# An antibody Fv against the helical surface of Phi PVL-like protein

A histidine near the end of a helix marks this site on Phi PVL-like protein. Both chains of the starting antibody Fv meet its ring, which lies beside a phenylalanine and a stretch of nonpolar helix. All structures here are computed, and every statement about binding is a prediction from a modeled interface, with nothing measured.

Target sequence: MDEIVKHHLLKVNKLSQEVLEQVISESQTYGDAKENLNELKILAKSHFKTEHLTTIYDQALLDLEEKINATLIKK

Starting design: VH: QVQLQESGAGLVKPSETLSLTCGVAGGPIFLGPKSWIRQPPGKGLEWIGEIFSLDVTFYNPSLKSRVTISVDTSKSQFSLKLSSVTAADTAVYYCARGGTKGEAANALAYWGQGTLVTVSS VL: DIQMTQSPSILSASVGDRVTITCRASQSISNFFAWYQQKPGKAPTLVIYDATNLLSGVPSRFSGTESGTEFTLTISSLQPDDFATYYCQQSFDPPYTFGQGTKLEIK

Folding the sequences together gives this model.
Amino acid sequence: MDEIVKHHLLKVNKLSQEVLEQVISESQTYGDAKENLNELKILAKSHFKTEHLTTIYDQALLDLEEKINATLIKK
Amino acid sequence: QVQLQESGAGLVKPSETLSLTCGVAGGPIFLGPKSWIRQPPGKGLEWIGEIFSLDVTFYNPSLKSRVTISVDTSKSQFSLKLSSVTAADTAVYYCARGGTKGEAANALAYWGQGTLVTVSS
Amino acid sequence: DIQMTQSPSILSASVGDRVTITCRASQSISNFFAWYQQKPGKAPTLVIYDATNLLSGVPSRFSGTESGTEFTLTISSLQPDDFATYYCQQSFDPPYTFGQGTKLEIK
Repeated sequence: MDEIVKHHLLKVNKLSQEVLEQVISESQTYGDAKENLNELKILAKSHFKTEHLTTIYDQALLDLEEKINATLIKK
Repeated sequence: QVQLQESGAGLVKPSETLSLTCGVAGGPIFLGPKSWIRQPPGKGLEWIGEIFSLDVTFYNPSLKSRVTISVDTSKSQFSLKLSSVTAADTAVYYCARGGTKGEAANALAYWGQGTLVTVSS
Repeated sequence: DIQMTQSPSILSASVGDRVTITCRASQSISNFFAWYQQKPGKAPTLVIYDATNLLSGVPSRFSGTESGTEFTLTISSLQPDDFATYYCQQSFDPPYTFGQGTKLEIK
């Protein structure tokens, strides 16, 4: 039980991280990355007619928000 | 505003590989479906295939073993390779992509101007 | 593969006419359906997406309907700019097939 479930959870988490890294690398600001990731979520759901990827993209959006919130204000 | 432009050789010898690129301006290349369509002179439109994001591909089964579609993010381009061409592959080739911001996402909202490729000995 | 069958193949009409072009899918495709216009020597342009939605910037004389597997494009009052070939396309299952086209020409 624990090994197969843990394996799947690690893979799902890795997919979310890969999506986030790819979207950041193709974006100029974190604001752009957030907009692009939201658009990718909508496009993928519509194009593939499924919600299976939505959890992965939602986790990536949460991780992005944490990264934004952890960024220091320079003054 | 997204803009597409095809480029590549307009004359290809039989049995060789047809190779085209589509430059994408005015938006991120990795978003959404990117497609190739062809039209033989005086004939209708034929969907060749698509690549979604960077590497999720779907090809017309009638062409599947001969078709490769790929993306080069550094050049903001996506490409078509069609191997082992014959005279039947002579057509105008178009690149196209889906709409953005939820408008026309499942349709081909943006098209290149098209490029004629002639397969001739 | 899903076949898309257009009718008529050629439609002759005059400026000011109301015209209707039909496309039938070989199976249910929901609203994953679009209409394109193509003028000679030009790329196709999107007119209707999601079966009934007019693309921004397309004149309001164009409209689309859906009933089961039958889809229509209607031009309420034909203008000179509307003489072109029209193609339907399904986007439900790949390959995303086009209809054979309907040439709309001046009578």

Binder residues carry the prefix H: (heavy chain) or L: (light chain), and target residues have none. Numbering runs sequentially along each chain.

## The Phe48 and His47 rings

The first candidate combines H:V56I and H:F58N, and predicted binding is improved, making it the running best. In CDR-H2, H:Ile56 rests against Phe48 as the valine does, while H:Asn58 gives up most of the phenylalanine's contact with that ring. Elsewhere, H:Phe30 gains Gln22 and H:Leu31 gains Leu43. The larger isoleucine may cover the nonpolar patch better, but neither substitution is tested alone.

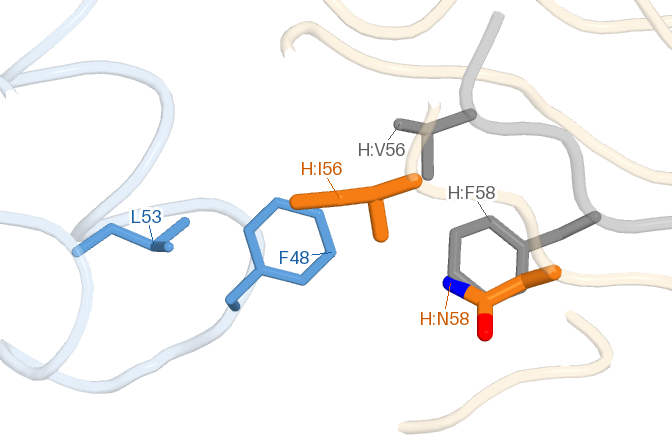
H:V56I and H:F58N beside Phe48 and Leu53, with old side chains gray, new ones orange and target residues blue. In every panel, a dashed line is a polar contact in that particular model; the discussion ignores those that don't recur across predictions.

With H:I56V and L:Y96S, predicted binding is sharply reduced. The running best has H:Ile56 against Phe48 and L:Tyr96, in CDR-L3, against His47, whereas this candidate has no reliable pose. Since the starting design accommodates H:Val56, suspicion falls on the serine, which is too small to replace an aromatic ring.

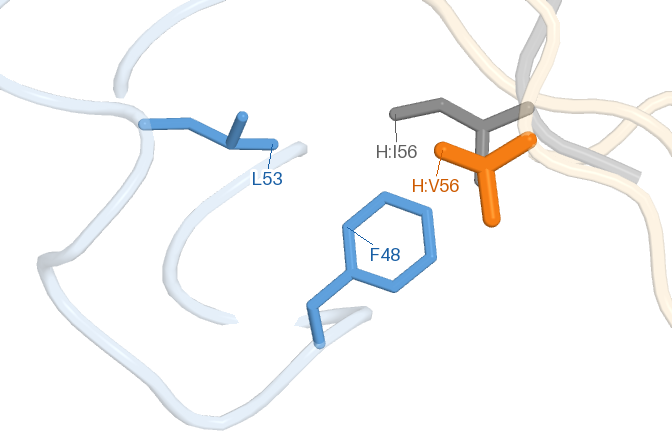
H:I56V laid onto the earlier design's pose, near Phe48 and Leu53.

A candidate bearing H:P33S and L:Y96N underperforms badly in silico. H:Pro33, in CDR-H1, and L:Tyr96 both lie against His47. Small polar replacements plausibly leave the histidine uncovered, although the model is too uncertain to show their contacts.

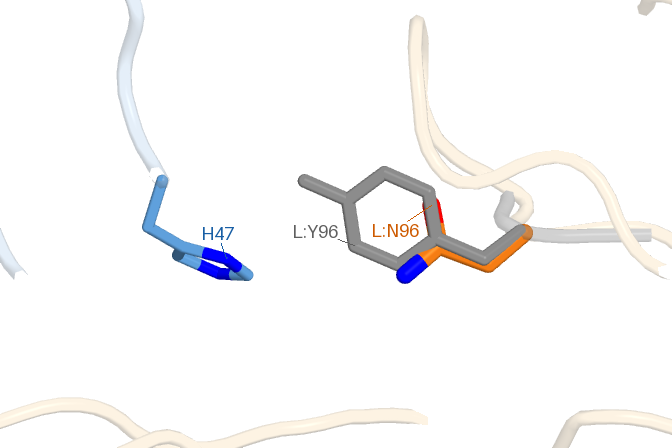
L:Y96N overlaid on the earlier design's pose, beside His47.

## The helical face around Leu40

Pairing H:P28Y with H:F30R in CDR-H1 greatly reduces predicted binding. H:Pro28 only grazes Glu26 and Asn36, but H:Phe30 spreads across Gln22, Val23, Glu26, Asn36 and Leu40. A flexible, charged arginine may suit this partly nonpolar surface poorly. No dependable pose emerges, and the tyrosine could also contribute.

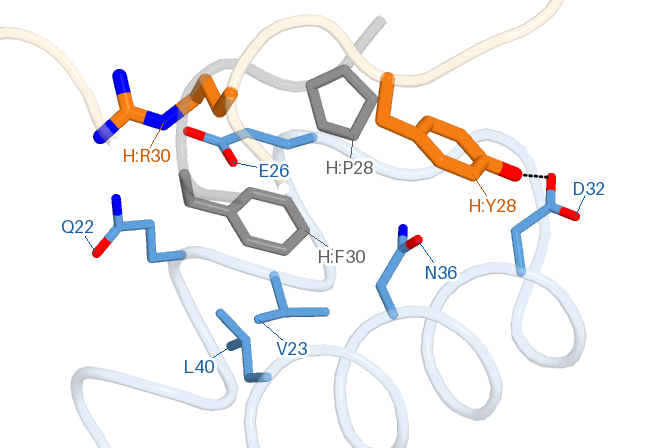
H:F30R and H:P28Y with Gln22, Val23, Glu26, Asp32, Asn36 and Leu40.

The exchanges H:F52Y and L:Y96F leave predicted binding much reduced. H:Phe52, in CDR-H2, sits among Leu40, Leu43, Ala44, His47 and Phe48, where an added hydroxyl could be crowded or costly to bury. The light-chain substitution removes a hydroxyl beside His47. The candidate cannot be placed reliably, so either change may be responsible.

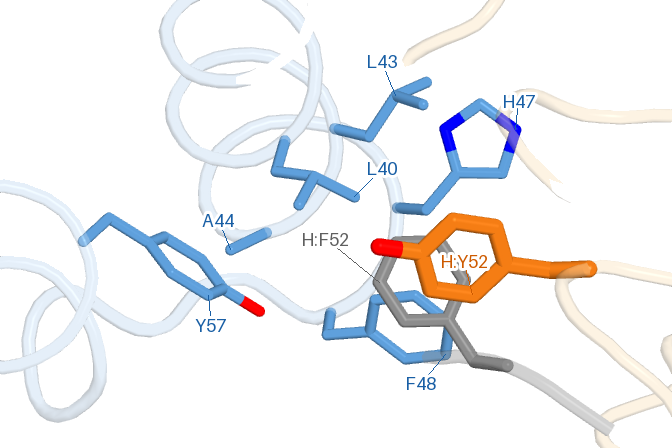
H:F52Y among Leu40, Leu43, Ala44, His47, Phe48 and Tyr57.

The H:L31F and H:L54V candidate underperforms by a wide margin in silico. In the running best, H:Leu31 touches Glu39, Leu40 and Leu43, and H:Leu54 reaches Val19. A rigid ring might crowd the first site and a shorter valine fall short of the second, but the new contacts are unresolved.

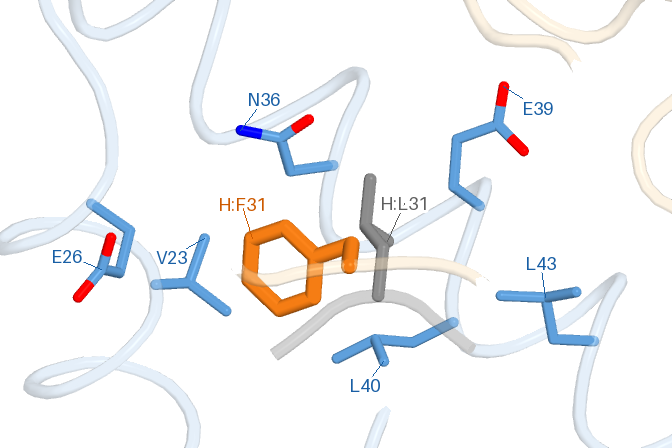
H:L31F with Val23, Glu26, Asn36, Glu39, Leu40 and Leu43.

Predicted binding is steeply reduced when H:F30R accompanies L:F92D. Besides the H:Phe30 ring, this removes the L:Phe92 ring, which leans on Lys49 alongside a backbone hydrogen bond. Aspartate could in principle pair with that lysine, and arginine with Glu26, yet no trustworthy pose supports either pairing.

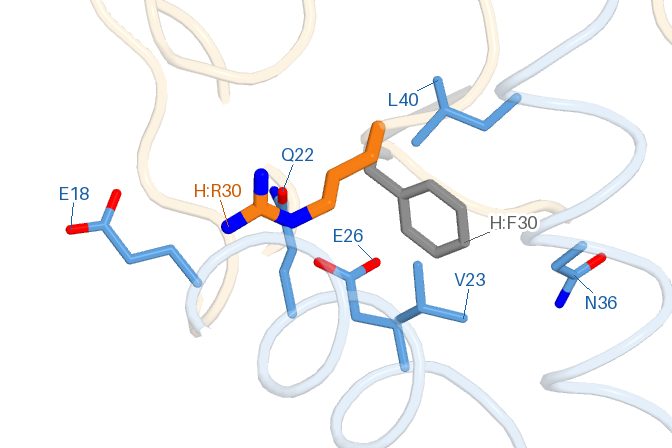
H:F30R laid onto the earlier design's pose, near Gln22, Val23, Glu26, Asn36 and Leu40.

H:F30L with H:N106Y reduces predicted binding. Leucine keeps position 30 nonpolar but offers Val23 and Leu40 less surface, while in CDR-H3 a bulky tyrosine replaces the asparagine that hydrogen-bonds to Ser46. The pose is again uncertain. The loss is milder than in the arginine candidates, which fits a nonpolar preference, though the partner substitutions differ.

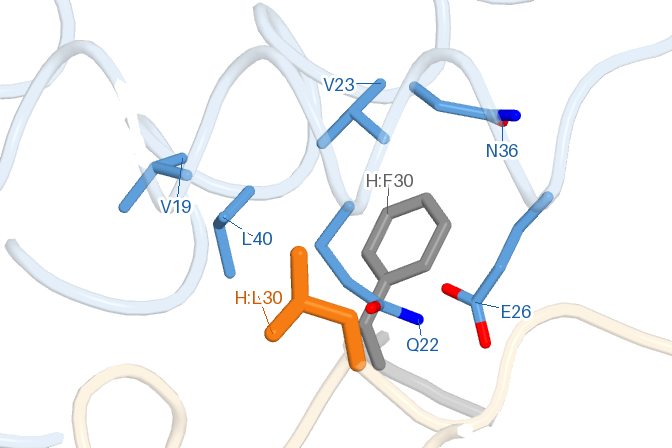
H:F30L with Val19, Gln22, Val23, Glu26, Asn36 and Leu40.

Combining H:F30K and H:I56L gives a candidate that underperforms severely in silico. Lysine puts a charge where the ring meets Val23 and Leu40, and leucine shifts the branching next to Phe48. Their contacts cannot be assigned, but the repeated losses suggest that position 30 favors phenylalanine.

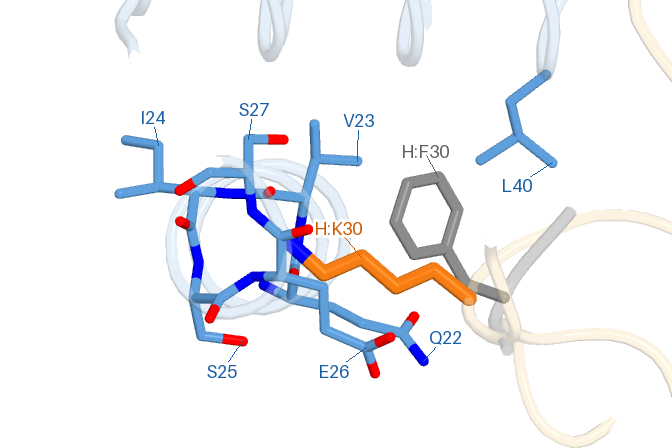
H:F30K overlaid on the earlier design's pose, near Gln22, Val23, Glu26 and Leu40.

## CDR-H1 and CDR-H3

With H:P33V and H:A105L, predicted binding is greatly improved, and this candidate becomes the running best. Where the proline meets only His47, H:Val33 also reaches Leu43. H:Ala105 merely brushes Leu43, whereas the longer H:Leu105 lies against Glu39. H:Ser53 gains a hydrogen bond to Tyr57 and H:Asn106 one to His47, while the backbone bond between L:Ser91 and Lys49 is lost. Fuller coverage of the helix is a plausible cause, with the credit belonging to the pair.

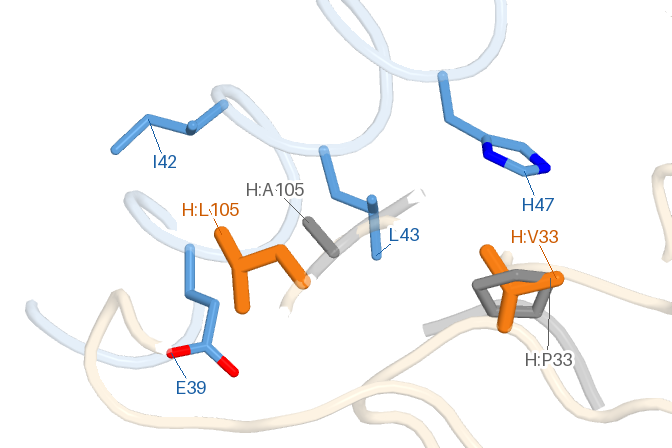
H:P33V and H:A105L beside Glu39, Ile42, Leu43 and His47.

Adding H:I29V and H:A109L yields a candidate that outperforms the running best in silico and replaces it. Position 29 keeps its backbone hydrogen bond to Glu26, and position 109 has no stable target contact before or after, so direct contacts do not explain the gain. The loops may settle differently, since H:Lys101 gains a salt bridge to Asp32 and the framework residue H:Thr73 a hydrogen bond to Gln22.

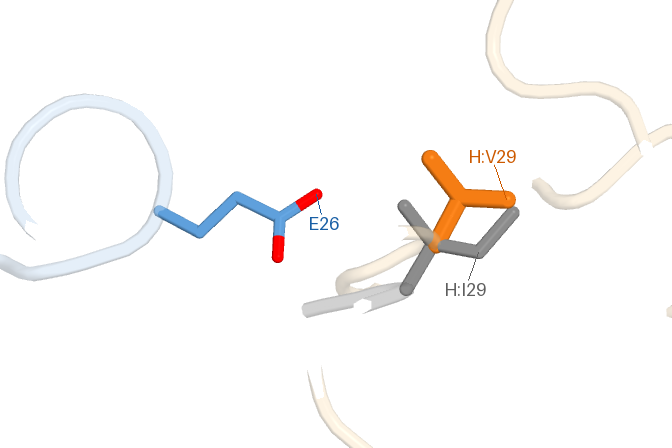
H:I29V next to Glu26.

## The surroundings of His47

H:P28I together with H:E50D reduces predicted binding. Isoleucine touches Glu26 just as proline does. In CDR-H2, H:Asp50 keeps the glutamate's hydrogen bond to His47 but, being one carbon shorter, no longer lies against Phe48. H:Leu54 also loses Leu15 and Tyr57, which suggests a looser fit across the loop.

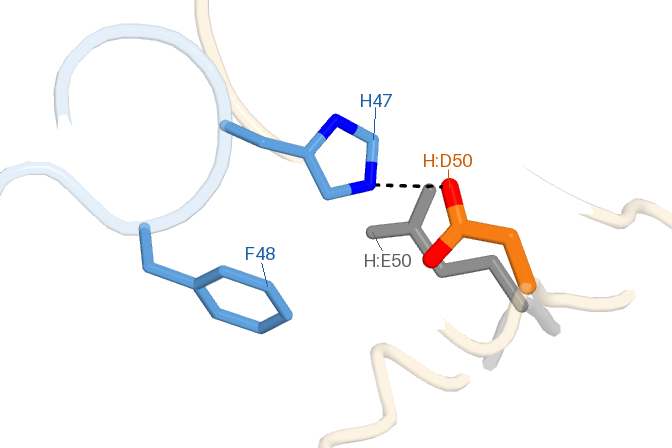
H:E50D beside His47 and Phe48.

The candidate with H:V33Q and L:Y96S underperforms heavily in silico. In the running best, H:Val33 contacts Leu43 and Phe48, and L:Tyr96 both rests on His47 and hydrogen-bonds to it. The polar glutamine only skims Leu43 and His47, and the serine makes no lasting contact. Both changes appear to loosen the enclosure around the two target rings.

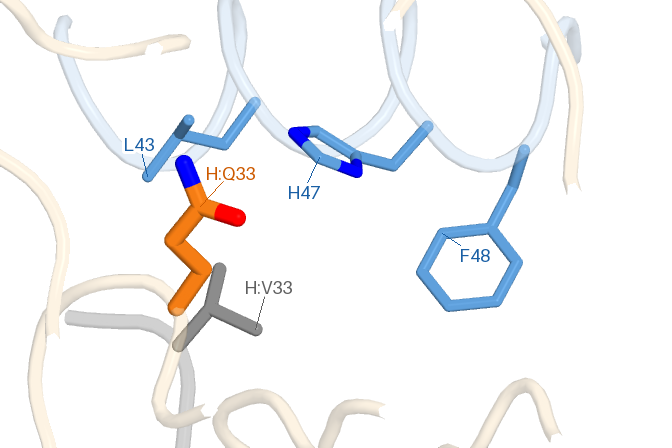
H:V33Q with Leu43, His47 and Phe48.

## CDR-H2 and the nonpolar patch

For H:P28K with H:F52L, predicted binding is strongly reduced. H:Lys28 trades the proline's packing against Glu26 for a hydrogen bond to its backbone. H:Leu52 keeps Leu43 and Phe48 and adds His47, but loses the ring's contacts with Leu40 and Ala44, possibly underfilling the site. CDR-H1 shifts too: H:Val29 loses its bond to Glu26, and H:Phe30 moves from Val19 and Gln22 toward Asn36 and Leu40.

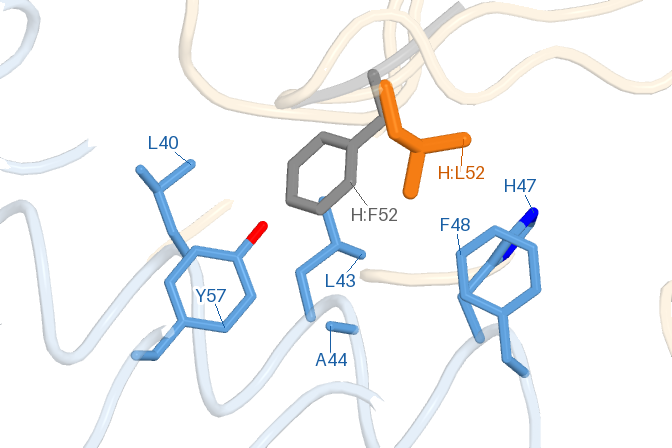
H:F52L among Leu40, Leu43, Ala44, His47, Phe48 and Tyr57.

A candidate carrying H:S53L and H:I56L underperforms in silico. H:Leu53 touches Val19, Gln22, Leu40 and Tyr57 but cannot make the serine's hydrogen bond to Tyr57. H:Leu56 holds Phe48 while losing the isoleucine's contact with Leu53 of the target, and H:Val29 again loses Glu26. The added nonpolar bulk apparently does not repay these losses.

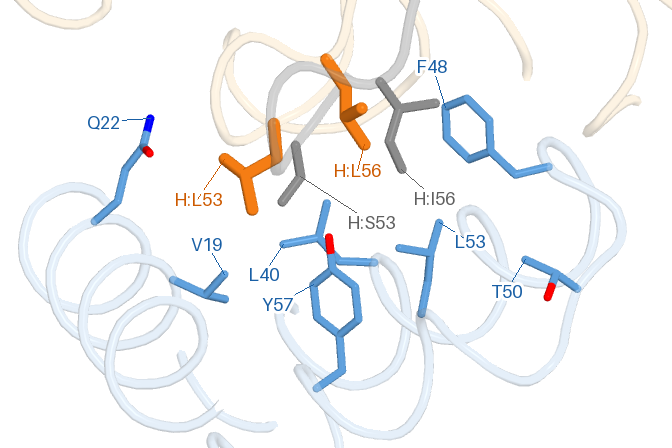
H:S53L and H:I56L with Val19, Gln22, Leu40, Phe48, Leu53 and Tyr57.

## The whole interface

The best design overall carries H:V56I, H:F58N, H:P33V, H:A105L, H:I29V and H:A109L, with the light chain unaltered. It far outperforms the starting design in silico, and its interface is modeled with confidence.

Final design: VH: QVQLQESGAGLVKPSETLSLTCGVAGGPVFLGVKSWIRQPPGKGLEWIGEIFSLDITNYNPSLKSRVTISVDTSKSQFSLKLSSVTAADTAVYYCARGGTKGEALNALLYWGQGTLVTVSS VL: DIQMTQSPSILSASVGDRVTITCRASQSISNFFAWYQQKPGKAPTLVIYDATNLLSGVPSRFSGTESGTEFTLTISSLQPDDFATYYCQQSFDPPYTFGQGTKLEIK

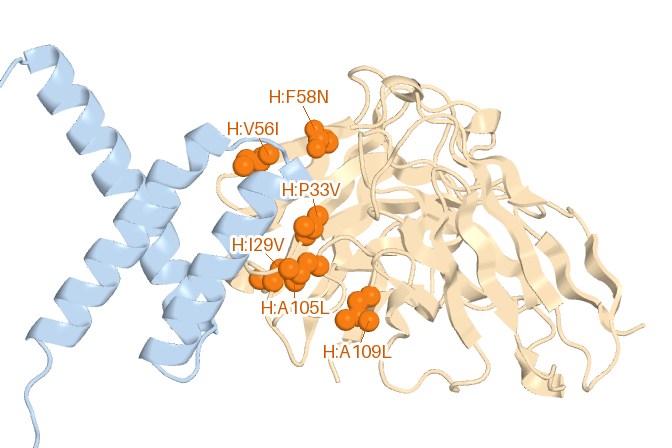
The final complex, with the target pale blue, the binder pale orange and side chains that differ from the start as orange spheres.

Because the substitutions come in pairs, preferences at single positions remain inferences. The predictions favor a nonpolar core, with phenylalanine at H:52 against Leu40, Leu43, Ala44 and Phe48, and another at H:30 against Val19, Gln22 and Val23. Branched aliphatic residues surround them: H:Val33 and H:Ile56 at Phe48, H:Leu31 at Leu40, H:Leu54 at Leu15 and Val19, and H:Leu105 at Glu39.

The favored polar contacts are specific. His47 hydrogen-bonds with L:Tyr96, H:Glu50 and H:Asn106, Tyr57 with the small H:Ser53, and Glu26 with the CDR-H1 backbone, while Asp32 pairs with H:Lys101. The predictions argue against charge at H:30, polar side chains at H:33, a shorter acid at H:50, bulk at H:53, and replacement of H:Phe52 or L:Tyr96, even by a closely related ring.